Side-chain swaps in an antibody Fv against a Bacteroidota HMA domain

The target was an HMA domain-containing protein from Bacteroidota, possibly just one domain of it: MIEVFRTNIDTVKEAAVMAGKLAEKLPGSRINFDLEDCDRVLRVEAAFVCPEEVRGLLLASGYHCERLD

The starting Fv, with heavy and light chains each numbered sequentially, was: VH: QVQLVQSGAEVKKPGSSVKVSCKASGGTYKHYSIGWVRQAPGQGLEWVGSVSIYSGNTNYARKFQGRVTITADKSSNIAYMELTSLRFEDTAVYYCARRNFDSFPSRSPVKKHGRNVWGQGTTVTVSS VL: QSALTQPPSASGSPGQSVTISCTGTYNDVGDYNFVSWYQQHAGKVPKLMIFEDSKRLSGVPDRFSGSKSGNTASLTVSGLQAEDEADYYCSSFISSLRVRVFGGGTKLTVL

This is the structural model for those sequences.
């Protein structure tokens, strides 16, 4: 399944750090940040994705995270 | 597979407006942005702006701010670029493009990473 | 004023290597932003070749490679072939300004 989130992550460096944290906590997942996207989207692909866990991980790092339907 | 099909060529007078459409079809992802790039005859590529199909949020190049409006219709997967107060130097081919949304293949590890998708281009000619 | 400077032309003989530079600032090419490279044959739509500084799209021959050092990105075409004759553009998305910029383009001629 793929879950997509709007974020406020602005830089490649920040995205790389956050991608590492997500990969560590969500083993077997694929993580993609599209910072050029008008919504600065985060895409998470895995067999199962808990949106609240993803949101919590971003919030703990100080980032906004809103699930897109 | 993802395909972008643009509206046909336009011939416009100076001071008028043009609205170019870009219909996206195929693919499995709903949350992507369409970028607009133009190319005047014999010139390089010039970014105009972008729009999220999902949210309608936009970014515009400073040069076009105030003259361009980029919109999207989520239900039909069509993006539009409208350029007003046309000048002779606006004569160009206008492309829509979808950035890197297919970098997430299905669980198969092999196919269609990072597919670049451009529309066929729409020639806009501004002449009196 | 384009923030990205490319040489207007480059050339090489078949089998040689050619490197095309793309020079900007720390704000558009440096560690803050990814560089992409596009190929455009005459009369055709542009084609993305390299993204995220050095990643090749699927189907792009491995003789095309991208790199970045400081404020300069480079596209290297090794084993030059006649079909590599085209215009090449670098591009960067400047996150702080939320805009994409292109270099002026390089016409690559295969001698």

All structures and outcomes here came from model predictions, and none from experiment.

The first step was heavy R99H, in CDR-H3, where the arginine formed salt bridges with target D34 and E36. The variant ranked about level with the starting design, which remained the parent, the design on which further swaps were made. Histidine, shorter and mostly uncharged, only grazed E36. Those salt bridges were apparently dispensable, perhaps because pairing charges also costs them their surrounding water.

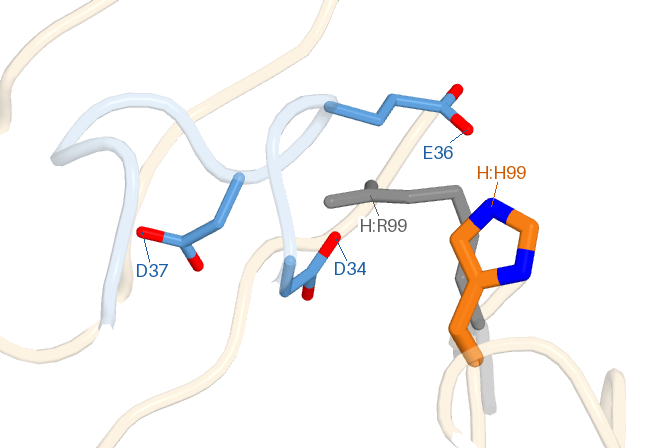
Heavy R99H beside target D34, E36 and D37, with the old side chain in gray, the new one in orange and target residues in blue. Only one of the repeated predictions is pictured each time, with dashes for its possible hydrogen bonds; the text counts only contacts that most of the models share.

The next step was heavy K30N + S52A + Y54F. K30 had brushed target D69, S52 had hydrogen-bonded to target D39, and Y54 had rested against target L68 and D69, bonding to the D69 backbone. This combination underperformed in silico. Both hydrogen bonds disappeared with the hydroxyl groups, heavy F54 held only D69, and heavy N30 made no lasting contact. Lost polar contacts were a plausible cause, though no single swap could be blamed.

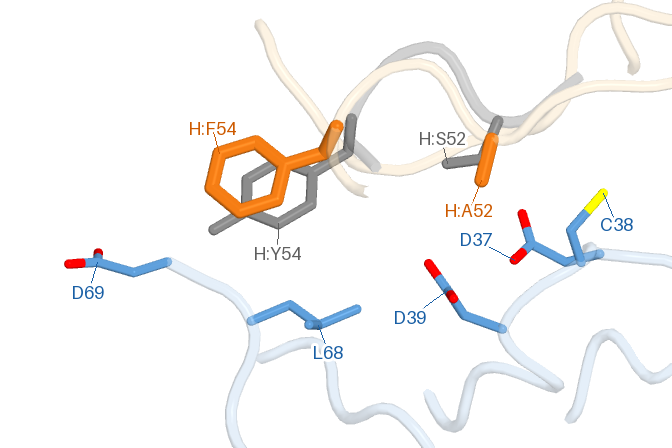
Heavy S52A and Y54F with target D37, C38, D39, L68 and D69.

In heavy R99K + S103L and light R100K, both arginines had been paired with target E36, heavy R99 also with D34, while the serine had lain at the fringe of target N32. The ranking was essentially unchanged. Heavy K99 paired with D34, light K100 with E36, and heavy L103 settled against N32. Lysine seemed an adequate stand-in for arginine at this acidic patch.

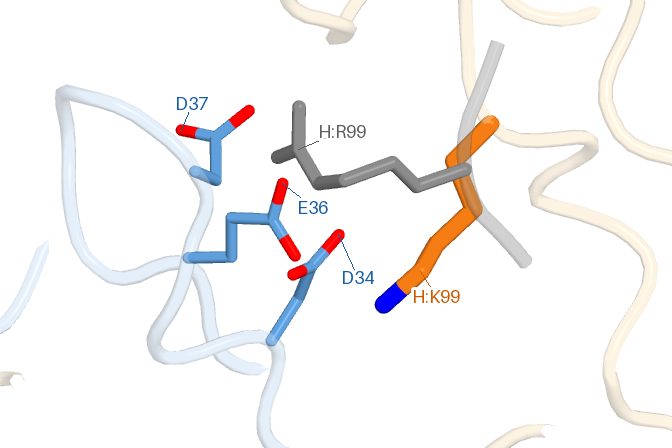
Heavy R99K near target D34, E36 and D37.

Light F93K replaced a CDR-L3 ring that lay against target E36. The design was predicted to bind far worse. Rather than pairing with E36, the lysine hydrogen-bonded to the backbone of target D10. Light R98 also turned to D10, giving up its bonds to the backbone of target L35 and D37. The ring had probably supported the fit around this target loop in a way that a flexible, charged chain could not.

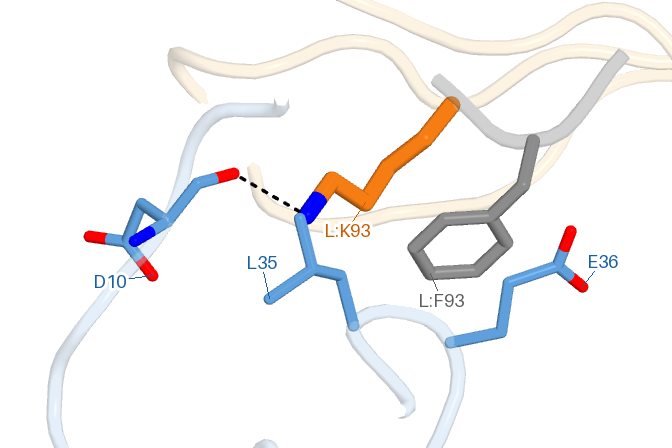
Light F93K with target D10, L35 and E36.

Then came heavy H31R + S33K + P109R. In CDR-H1, H31 had leaned on target V4 and L68, bonded to the D69 backbone, and used its own backbone to bond to target R43. S33 had hydrogen-bonded to target D37 and the C38 backbone, and P109 had skimmed target R30. The result ranked far worse. The Fv docked differently, with heavy K33 bonded to the E36 backbone and heavy R31 paired with D39, but the new arginines also sat near target R6 and R67. Added bulk and charge repulsion may both have contributed.

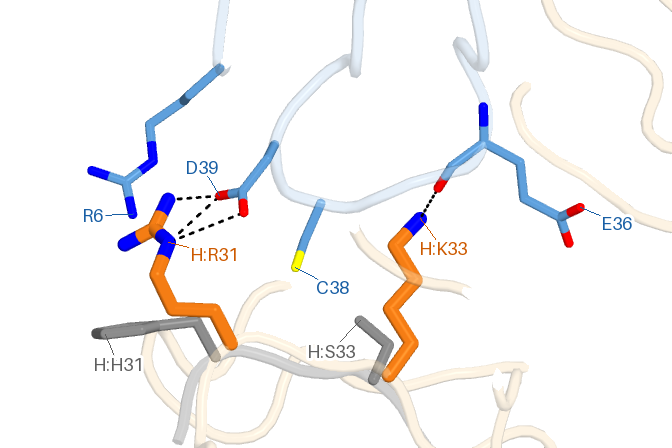
Heavy H31R and S33K with target R6, E36, C38 and D39, the old binder laid onto the new pose.

Heavy H31S + S50R + Y54S changed the histidine and tyrosine that flanked target L68 and D69, along with a serine that just reached target C38. It underperformed in silico by a wide margin. The new serines made only glancing contacts, and heavy S33 lost its bond to the C38 backbone. New salt bridges, from heavy R50 to target E36 and heavy K30 to target E3, did not rescue the design. Losing the rings was one likely cost, and crowding by R50 possibly another.

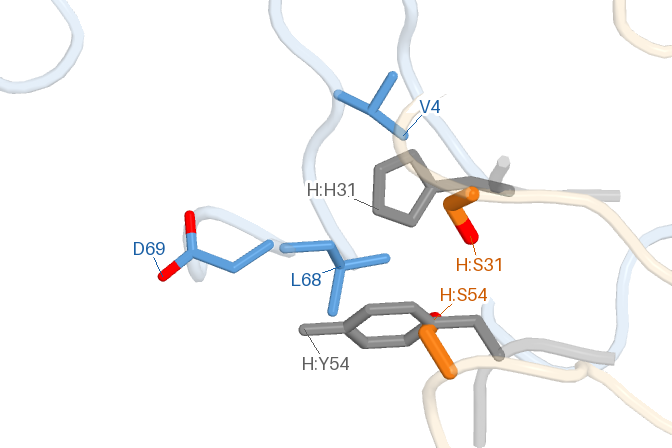
Heavy H31S and Y54S beside target V4, L68 and D69.

Light Y32W altered a CDR-L1 tyrosine that had only a faint contact with target V12. Predicted binding stayed about the same. The tryptophan lay along target K13, while heavy Y29 moved from target I2 to V4 and R43. A larger ring seemed to fit beside this helix without offering any advantage.

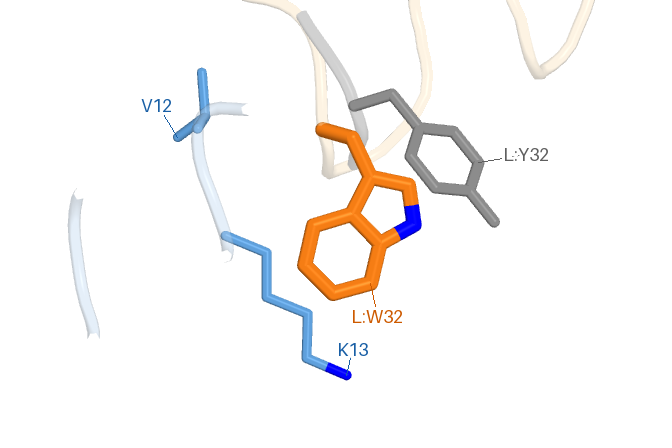
Light Y32W next to target V12 and K13.

Heavy V51L lengthened a CDR-H2 side chain that scarcely met target C38. It ranked worse than the parent. The leucine had no stable contact with the target, yet the Fv moved, and hydrogen bonds from heavy H31 and S33 to the backbone of target D69 and C38 were lost. The effect was probably indirect, with valine helping to position the neighbouring loops.

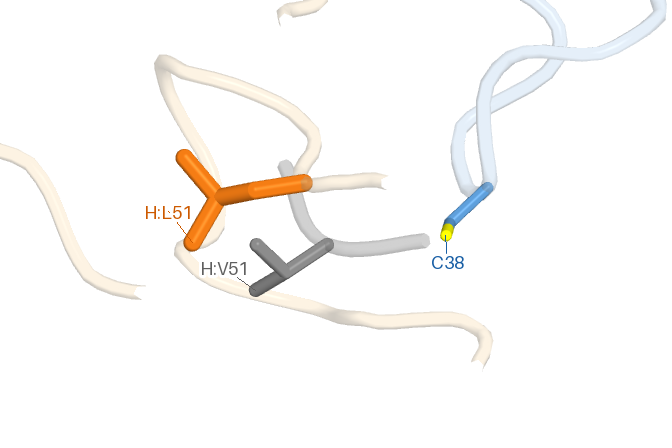
Heavy V51L and target C38.

Light F93N put a small amide in place of the ring against target E36. This variant was predicted to bind far worse. It could not be placed on the target with any certainty, so its contacts offered no explanation. Since lysine had also fared badly here, the common factor was likely the loss of a bulky hydrophobic ring.

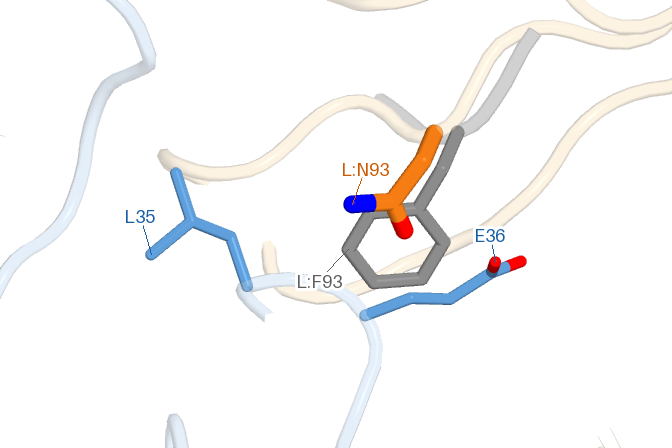
Light F93N with target L35 and E36.

Heavy S33D + K111F and light Y32D followed. The serine had bonded to target D37 and the C38 backbone, the lysine had made no consistent contact, and the tyrosine had grazed target V12. The trio outperformed the parent in silico and became the new parent. In a shifted pose, heavy F111 lay against target F33 and formed backbone-to-backbone hydrogen bonds with F33 and L35. Light D32 met target T11 and V12, bonding to the V12 backbone, while heavy K112 reached L35 and heavy R115 paired with E36. Heavy D33 sat beside D37 despite their shared negative charge. Pairing CDR-H3 with a target strand was a plausible source of the gain, but no swap was isolated.

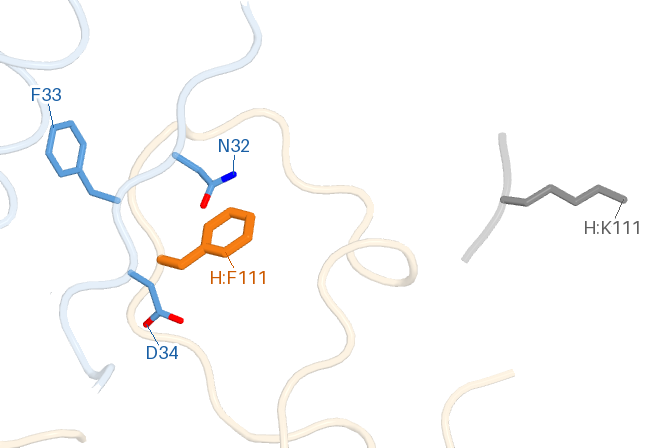
Heavy K111F with target N32, F33 and D34, the old binder laid onto the new pose.

Heavy D33Y replaced the aspartate pressed against target D37. The design ranked worse. Tyrosine removed the like-charge pairing and hydrogen-bonded to target E36, but heavy S52 switched from target D39 to D37 and C38, and light D32 let go of target V12. As serine and aspartate had both been accommodated here, the ring was probably too large.

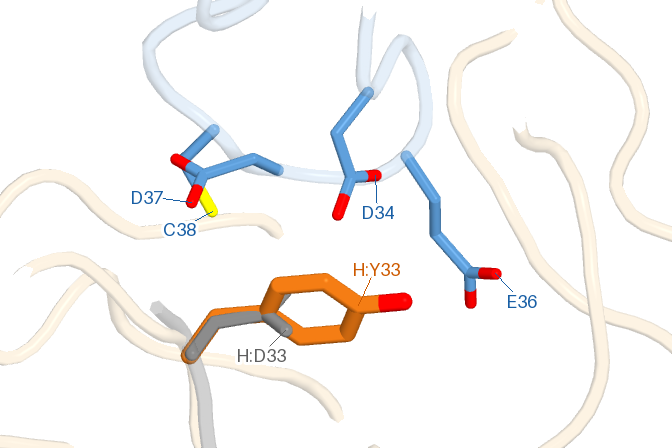
Heavy D33Y among target D34, E36, D37 and C38.

In heavy F101V + K112G and light D32Y, the phenylalanine had touched target D34 and R43, the lysine L35, and the aspartate T11 and V12. There was no clear change in predicted binding. Heavy V101 hardly reached R43, G112 left the interface, and light Y32 lay against target K13. Light S95 gained a bond to the target D10 backbone. Unless the swaps offset one another, none of the old side chains was essential, which cast doubt on light D32 as the source of the earlier gain.

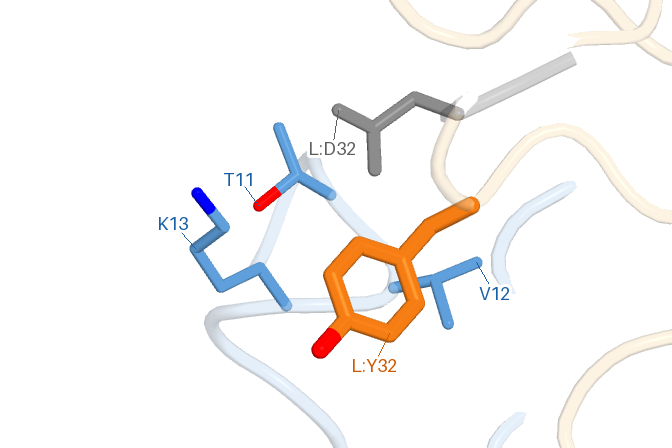
Light D32Y beside target T11, V12 and K13.

Heavy Y29N and light D31S + R98K came next. Y29 had rested on target I2 and R43, D31 had no regular partner, and R98 had bonded to the backbone of target L35, E36 and D37 while close to target R40. The variant performed on a par with the parent in silico. Neither heavy N29 nor light S31 held the target, and light K98 paired with target D10, still near R40. That salt bridge, or a new bond from the heavy S108 backbone to target N32, may have balanced the losses.

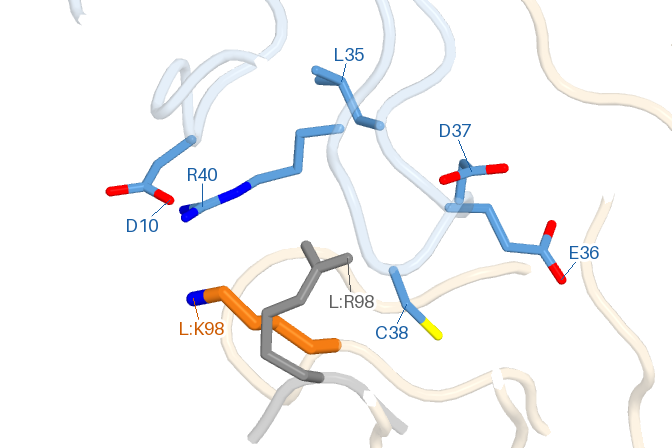
Light R98K with target D10, the L35 to C38 segment and R40.

Heavy R115H changed a CDR-H3 arginine that formed a salt bridge with target E36. It was predicted to bind better and was carried forward as the parent. The histidine only brushed E36, and heavy F111 and K112 released target L35, but heavy F104 gained contacts with target I2, R30 and N32. Heavy R99 and light R100 already served E36, so another arginine may have been surplus, and removing it perhaps let CDR-H3 settle onto the target's strands.

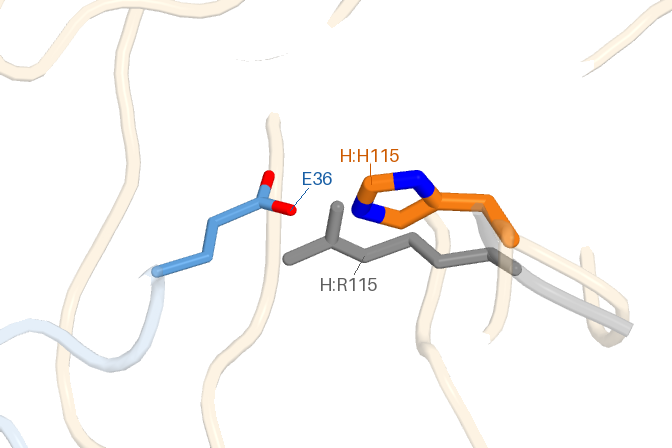
Heavy R115H and target E36.

Heavy Y54F, on its own, removed the hydroxyl from the ring that touched target L68 and D69 and bonded to the D69 backbone. It ranked much like the parent. Phenylalanine kept contact with both residues, although neither it nor heavy H31 now bonded to D69. The ring therefore seemed to matter more than the hydroxyl. This also pointed to heavy K30N or S52A in the earlier combined loss, though the parent had since changed.

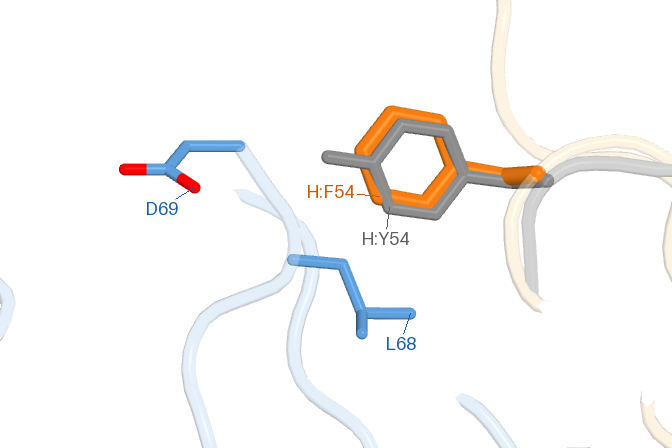
Heavy Y54F against target L68 and D69.

Heavy P105E replaced a CDR-H3 proline lying against target N32 and R43. The prediction hardly moved. The glutamate found no lasting partner, and heavy S108 lost its bond to N32. However, the heavy F104 backbone bonded to target R30, heavy P109 reached target A19, and heavy R107 no longer sat near the like-charged R30. The loop appeared able to trade one set of contacts for another.

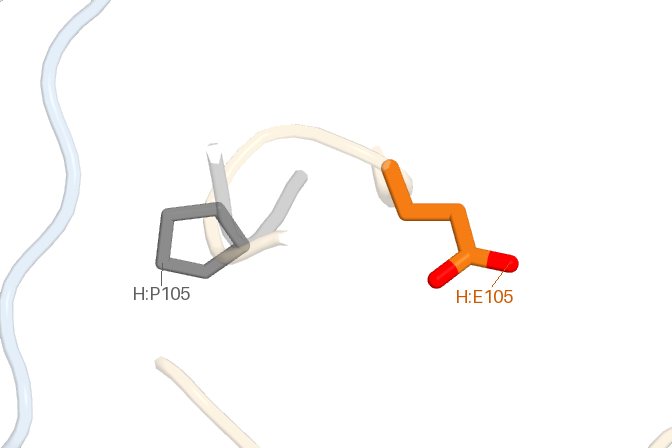
Heavy P105E, with the old binder laid onto the new pose and no target residue close enough to be drawn.

Heavy H31N swapped out the histidine that leaned on target V4 and L68 and bonded to the D69 backbone. It underperformed the parent in silico. Asparagine still touched V4 and L68 but lacked the hydrogen bond, and light D32 lost its bond to target V12. Each bond had been lost before without penalty, so the contacts explained this only partly. The histidine ring may simply have fitted the site better.

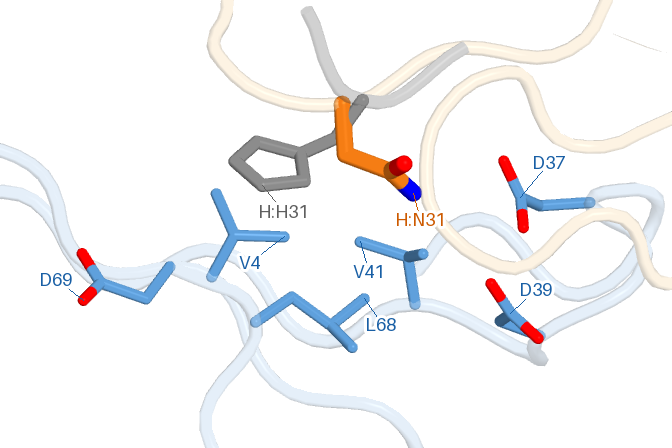
Heavy H31N with target V4, D37, D39, V41, L68 and D69.

The best design overall carried heavy S33D + K111F + R115H and light Y32D. It ranked far better than the start, and its interface was predicted with confidence.

Its sequence was: VH: QVQLVQSGAEVKKPGSSVKVSCKASGGTYKHYDIGWVRQAPGQGLEWVGSVSIYSGNTNYARKFQGRVTITADKSSNIAYMELTSLRFEDTAVYYCARRNFDSFPSRSPVFKHGHNVWGQGTTVTVSS VL: QSALTQPPSASGSPGQSVTISCTGTYNDVGDDNFVSWYQQHAGKVPKLMIFEDSKRLSGVPDRFSGSKSGNTASLTVSGLQAEDEADYYCSSFISSLRVRVFGGGTKLTVL

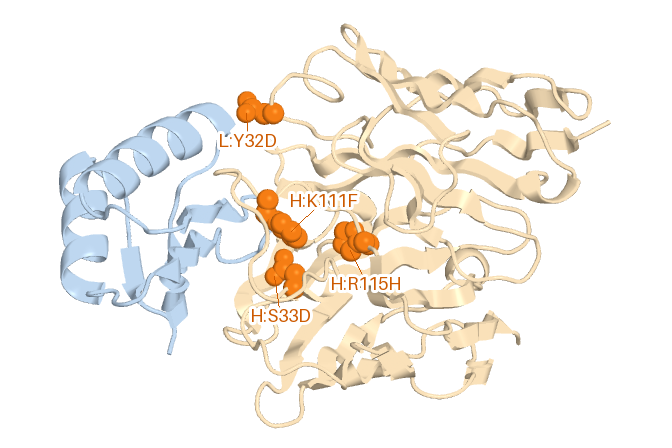
The whole final complex, with the target in pale blue, the binder in pale orange and side chains that differ from the start as orange spheres.

Taken together, the predictions favored rings at several positions: phenylalanine at light 93 against target E36, histidine at heavy 31 over target V4 and L68, and tyrosine or phenylalanine at heavy 54 beside target L68 and D69. In the best model, CDR-H3 ran along the target's strands, with heavy F104 spread over target I2, R30 to N32, R43 and E45, and the backbone of heavy P109 and F111 bonded to target F33. Small polar side chains at heavy 52, 55 and 57 met target D39. Neither these nor F104 were varied alone, so their importance rested mainly on the modelled contacts.

Around the target's acidic loop, the predictions favored fit over added positive charge. Heavy 33 suited a small residue, even an acidic one, heavy 99 tolerated histidine or lysine, and heavy 115 did better with histidine than with a salt-bridging arginine. The changes to avoid were polar replacements for light F93 or heavy H31, a bulky residue at heavy 33, leucine for heavy V51, and clusters of new basic residues facing a surface that has arginines of its own.